Student: The target is DUF3253 domain-containing protein: MTTILHSPTLDSILMVEEALQHMNYPKKTELWKALPKKMMYQTFCLIIDYLEQSGKLLMDKDGRIVWTWNPTMIKKIQKPGVKLR

The starting minibinder is: NEASYRFRARIVLQVLLELLPEAKREEDEYSKELEKVIKQVRELLDELDTMDIEEIKKELRKVREKVEKVAGELSEDERQFIEIYMRFLEELQ

Structure prediction before any mutation:
């Protein structure tokens, strides 16, 4: 019997991306726990691997993650004074 | 492995290029040093695929040193963001 791993949905990938974009240098487990909807850890790891291979994040040797896609926009989102409606 | 190393190096250099401020005054030493860093990062990005790993490590070390020279003139917010990526430069050496 073979365990079947399903590809993450687009919605789950976008959820992880959005959560990471609003966190400052989190550990992988902190990001996983902060997700607005529950996700199996194995699925989360697949998403992180995909995002890393896509050049959208980097993970350091301590397991901390930084968003690397469009960093100028992330600087604006994470700074005090970003105006949201 | 070497492909992963080059990919990570490219990502860090691209982010640094996006985060470094543009030079505002062409004649002061800060603006001149900032222009040198930006130029070196761009040239390195263009050559990464043809350099061997040891050459890349040497150039990354030079980039890190030059960014540290201009760090004192960066705002605190700029420095905080850049410091994260500086850690990745250190890991790649």
């Amino acid at each position: 019997m073979t365990t079947i791993l399903h590809s993450p949905t687009l919605d789950s990938i976008l959820m992880v991306e959005e959560a990471l974009q609003h966190m400052n240098y989190p550990k992988k487990t902190e990001l996983w726990k902060a997700l607005p909807k529950k996700m199996m850890y194995q699925t989360f790891c697949l998403i992180i691997d995909y995002l890393e291979q896509s050049g959208k994040l980097l993970m350091d040797k301590d397991g901390r993650i930084v968003w690397t896609w469009n960093p100028t926009m992330i600087k604006k989102i994470q700074k005090p004074g970003v105006k949201l409606r | 492995n070497e492909a992963s190393y080059r990919f990570r190096a490219r990502i860090v250099l691209q982010v640094l290029l996006e985060l470094l401020p543009e030079a505002k005054r062409e004649e002061d030493e800060y603006s001149k040093e900032l222009e040198k860093v930006i130029k070196q990062v761009r040239e390195l990005l263009d050559e990464l695929d043809t350099m061997d790993i040891e050459e890349i490590k040497k150039e990354l070390r030079k980039v890190r040193e030059k960014v540290e020279k201009v760090a004192g003139e960066l705002s605190e917010d700029e420095r905080q963001f850049i410091e994260i990526y500086m850690r990745f430069l250190e890991e790649l050496q």

Tutor: Every structure and binding outcome we discuss comes from computation, with no experiment behind it.

Student: What happens with F7Y and Y85R in the binder?

Tutor: The variant underperforms in silico. In the parent, F7 on helix 1 rests against target Q53 and G55, while Y85 on helix 4 touches target V66 and hydrogen-bonds to the W67 backbone. The variant cannot be placed reliably. Arginine may suit the greasy valine poorly, but either mutation could be responsible.

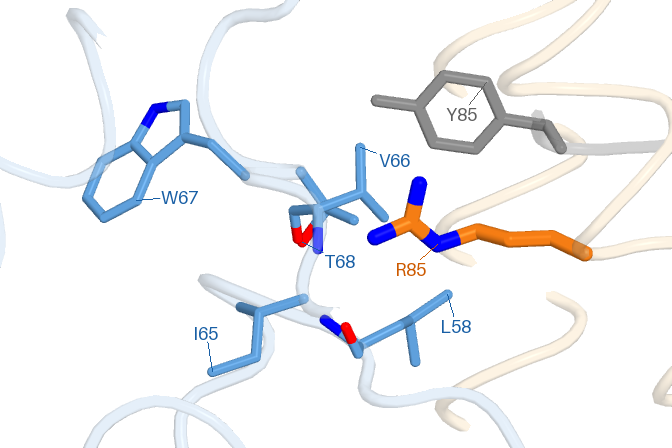
Y85R overlaid on the parent's pose near target V66 and W67, with the old side chain gray, the new one orange and target residues blue. Only one of the repeated predictions is pictured each time, with dashes for its possible hydrogen bonds; the discussion ignores those that don't recur across predictions.

Student: And Q14E, on helix 1?

Tutor: Computed binding is essentially unchanged. Q14 has no lasting contact with the target. The pose shifts and E14 meets target M73, which offers its charge no partner. The parent stays.

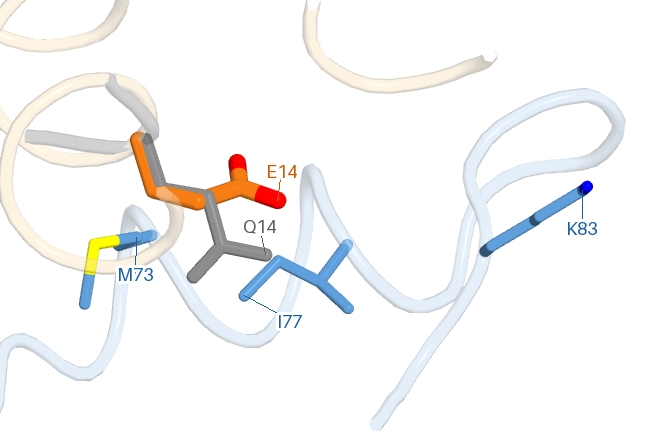
Q14E near target M73, I77 and K83, with the old binder overlaid on the new pose.

Student: What about P21M with Q93I?

Tutor: That pair is predicted to improve binding and becomes the parent. Neither position holds a steady target contact before or after. Elsewhere, binder E22 gains target T72, binder F81 gains target I74, and binder R87 gains target Y25. Removing a proline may steady helix 1, but that is an inference, and Q93I at the chain's end could also contribute.

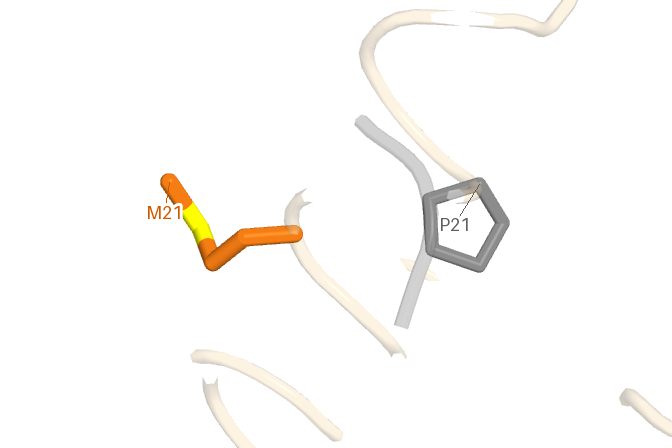
P21M, with the old binder overlaid on the new pose and no target residue close enough to draw.

Student: How does V15N fare?

Tutor: It is predicted to bind more weakly. V15, on helix 1, sits against target T68 and P71. Asparagine keeps T68 and hydrogen-bonds to its backbone, but loses P71, as do binder E18 and L19. Binder F81 also leaves target I74. The hydrogen bond apparently cannot repay the lost nonpolar packing.

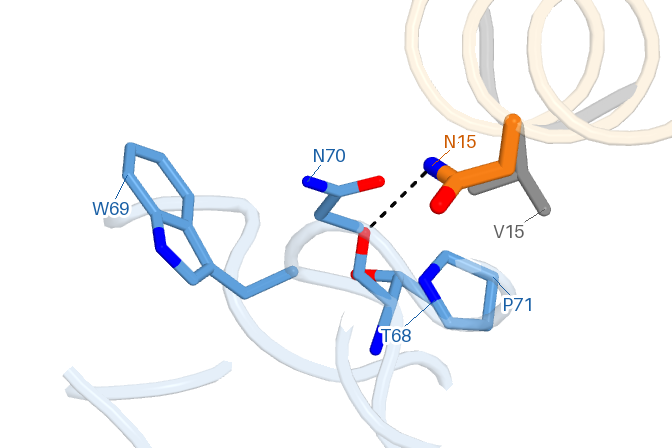
V15N beside target T68, W69, N70 and P71.

Student: Suppose Y85R is paired with F88V.

Tutor: Computed binding drops sharply. F88, on helix 4, spreads its ring across target Y25, L58, M59, D60 and V66. Valine probably cannot cover that largely hydrophobic patch, and the Y85 ring beside it is gone too. No dependable pose emerges, and the blame cannot be divided.

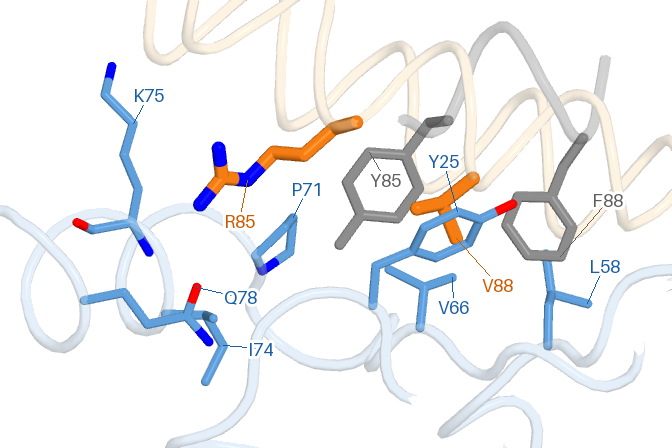
F88V and Y85R overlaid on the parent's pose, near target Y25, L58 and V66.

Student: What do L19Y and E91K do?

Tutor: Together they are expected to hurt badly. Binder L19 touches target P71. E91, on helix 4, lies against target D60 and K61 and hydrogen-bonds to the K61 backbone. Lysine might seem a better neighbour for the acidic D60, yet the variant has no trustworthy pose. Losing that hydrogen bond or crowding P71 could each explain it.

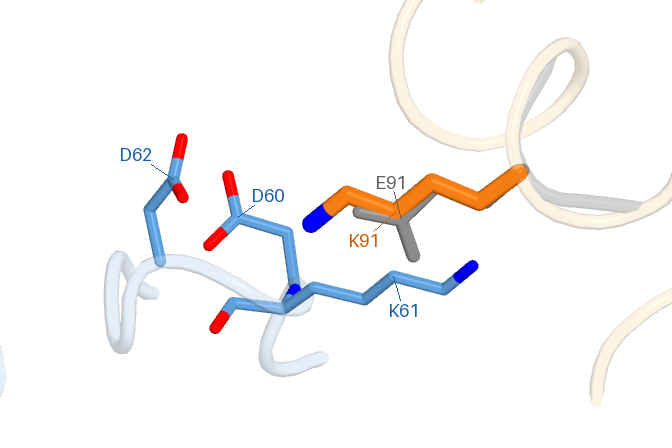
E91K overlaid on the parent's pose, beside target D60, K61 and D62.

Student: And E18S with I84V?

Tutor: This variant is predicted to impair binding. Binder residue 18 still touches target P71, and binder residue 84 still touches target Y25 and V66. Both side chains are smaller and may fit less snugly, but the contacts do not explain the decline.

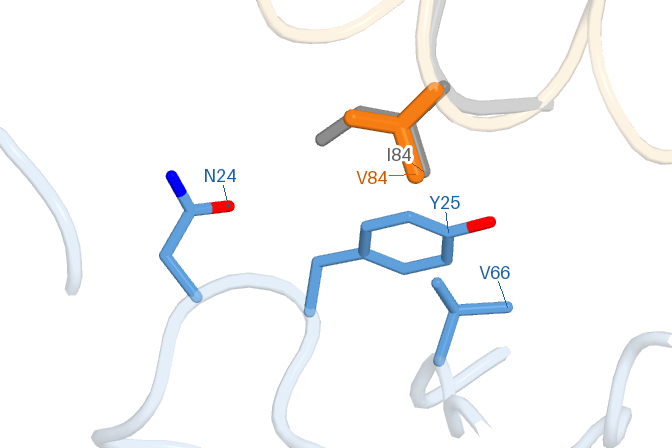
I84V beside target N24, Y25 and V66.

Student: How about V15A and R87F?

Tutor: They underperform by a wide margin in silico. Alanine trims the binder valine that meets target T68 and P71, while phenylalanine replaces the binder arginine against target Y25. The resulting pose is too uncertain to read. Lost packing at 15 would agree with V15N, though R87F may matter as well.

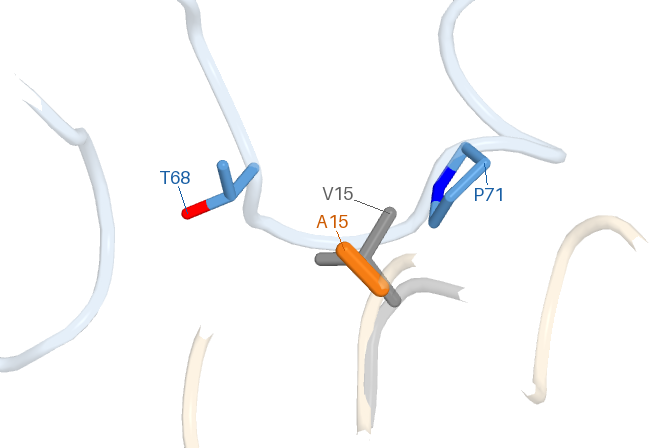
V15A near target T68 and P71.

Student: What comes of E18Y with R87K?

Tutor: Computed binding goes up, and both mutations carry forward. Where E18 touched target P71, Y18 lies against target M73, K76 and I77, whose long side chains suit an aromatic ring. Binder K87 only grazes target Y25. The pose shifts: helix 1 gives up target P71 and T72, binder V15 reaches target M73, and binder Q14 and L17 reach target I77. Tyrosine is a plausible cause, but it is not tested alone.

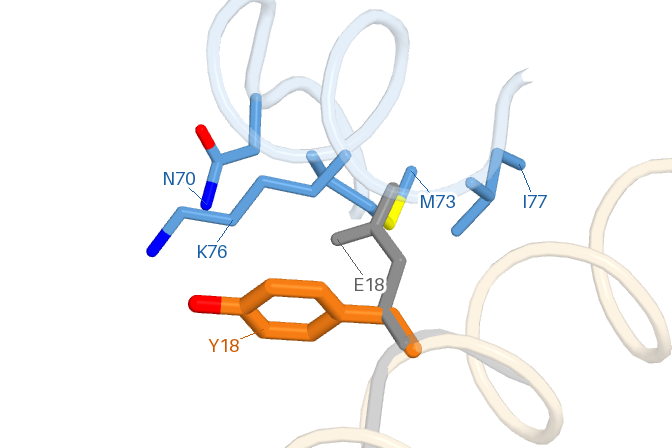
E18Y near target M73, K76 and I77, with the old binder overlaid on the new pose.

Student: And D46A with E91D?

Tutor: That variant is predicted to bind far more weakly. D46, on helix 2, forms a salt bridge with target K79, which alanine cannot make. Binder D91 still touches target K61, but loses D60 and the backbone hydrogen bond, probably because aspartate is shorter. Binder Y18 also loses target K76, and binder Y85 loses target T68. Either mutation may be the costly one.

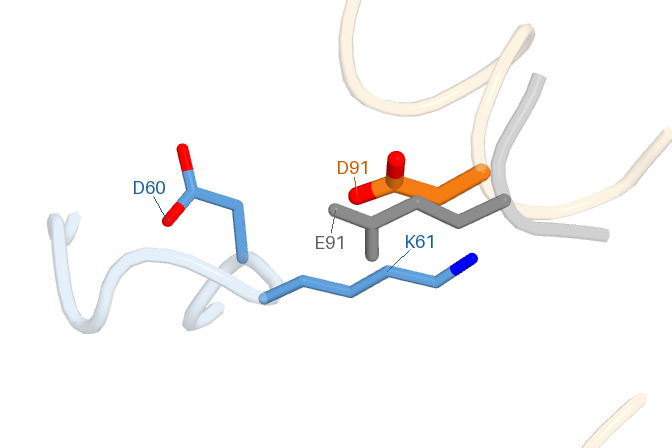
E91D beside target D60 and K61.

Student: What if Q14E is combined with R42Y?

Tutor: The combination outperforms the parent in silico and replaces it. Binder E14 keeps target I77 and adds L84 and R85, forming a salt bridge and a backbone hydrogen bond with that arginine. On helix 2, Y42 retains the hydrogen bond R42 made to the target I77 backbone, and also nestles against I77, K79 and V82. Binder R10 now hydrogen-bonds to the target K83 backbone, binder I11 reaches target R85, and binder F7 trades target Q53 for S54. Q14E alone made no difference earlier, so its charge pairing may depend on Y42 or the shifted pose.

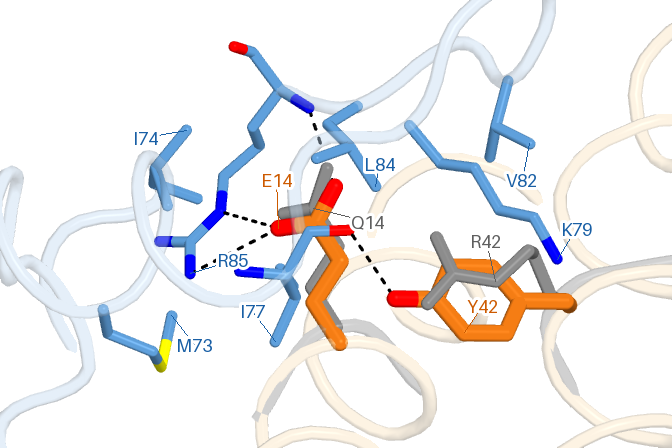
Q14E and R42Y among target I77, K79, V82, L84 and R85.

Student: What about F88W with E91K?

Tutor: Binding is predicted to suffer severely. No reliable pose shows what replaces the contacts of binder F88 around target L58 and V66, or those of binder E91 with target K61. Tryptophan may be too bulky, but E91K also appeared in an earlier steep decline, so the larger ring is not clearly at fault.

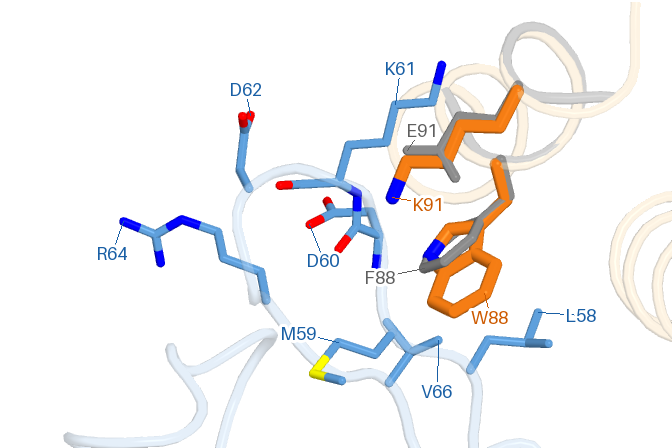
F88W and E91K overlaid on the parent's pose, near target L58, D60, K61 and V66.

Student: And D46R alone?

Tutor: Predicted binding stays about level, so the parent is kept. By now binder D46 only brushes target G81 and V82, and arginine does much the same, adding a faint contact with P80. Such a peripheral position seems indifferent to the charge reversal.

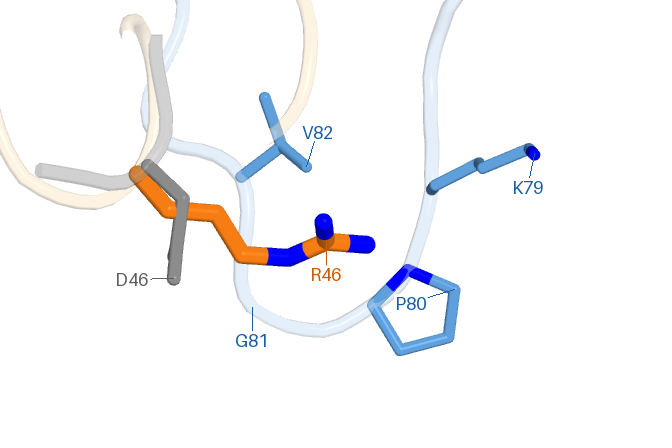
D46R near target K79, P80, G81 and V82.

Student: How does F7H do?

Tutor: It is expected to hurt. Binder F7 lies against target S54 and G55, whereas histidine only skims the stretch from E52 to G55. Binder Y18 also loses target K76. Glycine leaves the backbone exposed, and the larger, less polar phenyl ring probably covers it better.

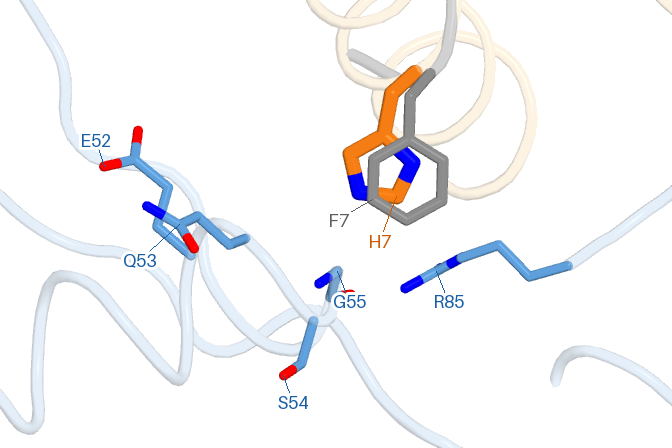
F7H near target E52, Q53, S54, G55 and R85.

Student: What is the effect of R8L?

Tutor: Computed binding falls steeply. R8, on helix 1, makes a salt bridge with target E52, leans on L58 and hydrogen-bonds to the M59 backbone. Leucine, short and uncharged, keeps only a faint touch on L58. Losing both polar links likely explains the drop.

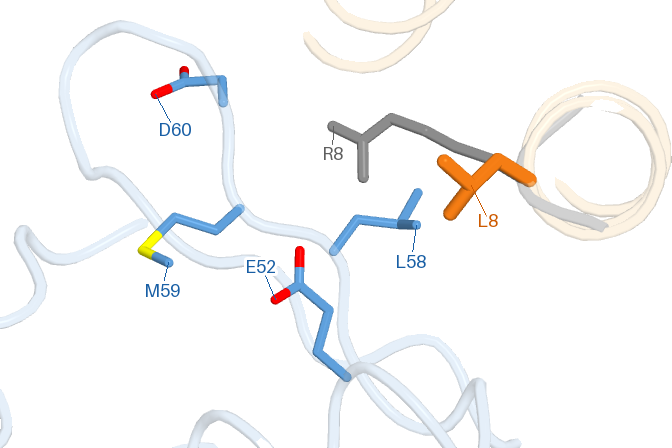
R8L beside target E52, L58, M59 and D60.

Student: And L45F with F88S?

Tutor: The pair is predicted to impair binding greatly. L45, on helix 2, only grazes target V82, K83 and L84, while binder F88 covers the broad patch around target L58 and V66. The variant has no credible pose. A small polar serine on that patch is the likelier problem, though L45F cannot be cleared.

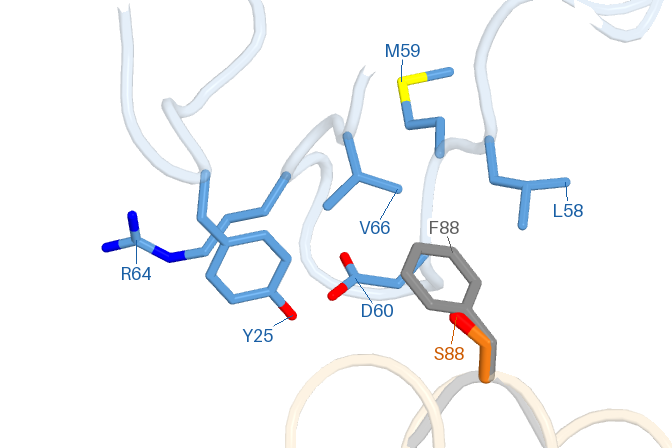
F88S overlaid on the parent's pose, near target Y25, L58, M59 and V66.

Student: What does R8Y give?

Tutor: It underperforms in silico, though less than R8L. Binder Y8 lies against target E52 and L58, without the salt bridge or the hydrogen bond to M59. Its ring seems to preserve packing that leaves with leucine, but cannot stand in for arginine's polar contacts.

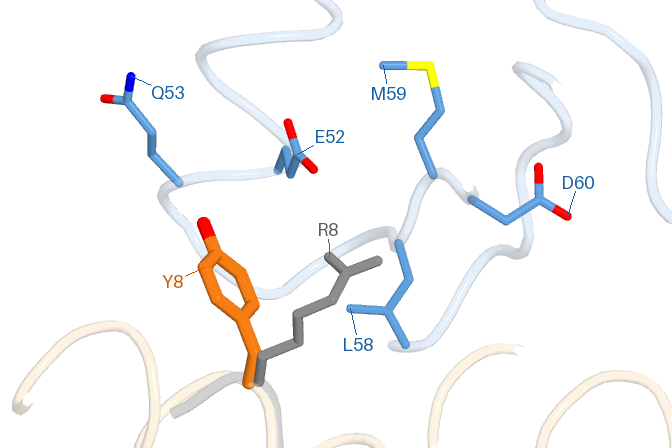
R8Y beside target E52, L58 and M59.

Student: And R8Y together with E14K?

Tutor: This variant is predicted to bind much more weakly, and its placement is uncertain. The binder gives up the charges that pair with target E52 and target R85. Since R8Y alone costs less, E14K appears to add harm, plausibly by putting a positive charge beside that arginine.

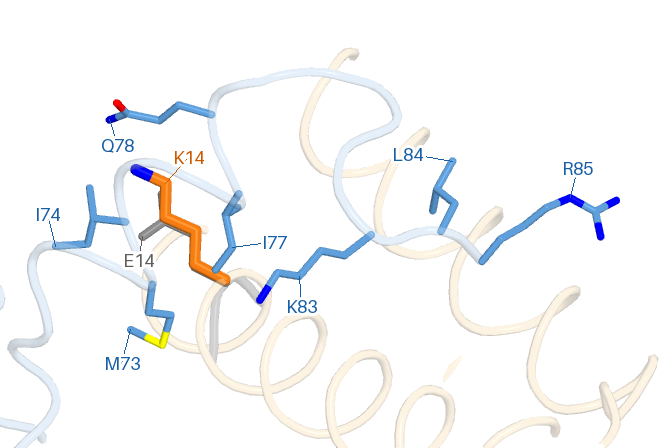
E14K near target I77, K83, L84 and R85.

Student: What happens with F81Q?

Tutor: It is expected to help and is carried forward. F81, on helix 4, hardly reaches target N24, whereas glutamine hydrogen-bonds to it. An amide seems a better match for this polar loop residue than an underused hydrophobic ring.

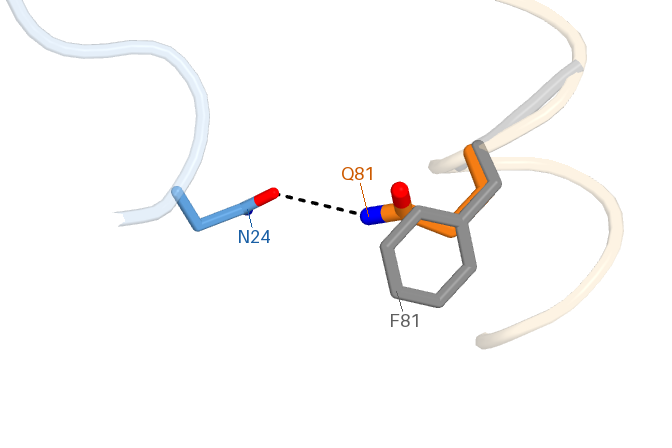
F81Q beside target N24.

Student: Which design is best overall?

Tutor: That one, which carries Q14E, E18Y, P21M, R42Y, F81Q, R87K and Q93I. It far outperforms the start in silico, with a confidently modelled interface. Its sequence is: NEASYRFRARIVLEVLLYLLMEAKREEDEYSKELEKVIKQVYELLDELDTMDIEEIKKELRKVREKVEKVAGELSEDERQQIEIYMKFLEELI

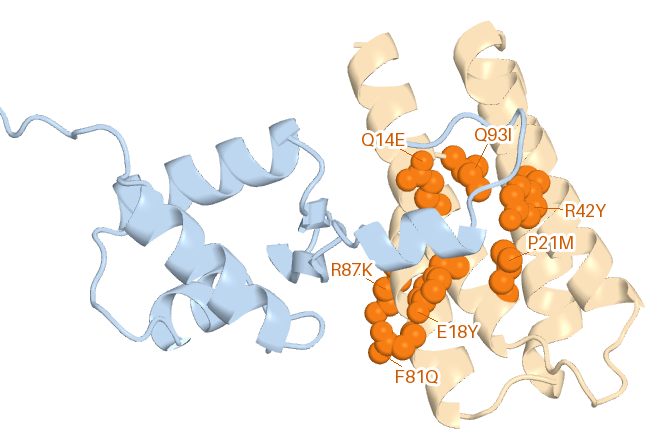
The final complex, with the target pale blue, the binder pale orange and side chains that differ from the start as orange spheres.

Student: So what does this target want from a binder?

Tutor: The predictions favor nonpolar packing held between well-placed polar contacts. On helix 1, that means phenylalanine at 7 over target G55, isoleucine at 11 against target L58, and valine at 15 against target T68 and M73. Binder L17, Y18 and M21 gather around target I77. Arginine at 8 pairs with target E52, and glutamate at 14 with target R85.

On helix 2, binder Y42 reaches the target I77 backbone and binder D49 pairs with target K83, while position 46 tolerates either charge. On helix 4, binder I84, Y85 and F88 cover the patch formed by target Y25, L58 and V66. Glutamine at 81 and glutamate at 91 supply hydrogen bonds to target N24 and K61.

The predictions argue against replacing binder R8, putting histidine at 7 or asparagine at 15, and making 14 positive. They also discourage changing binder Y85, F88 or E91, although that evidence comes only from paired mutations.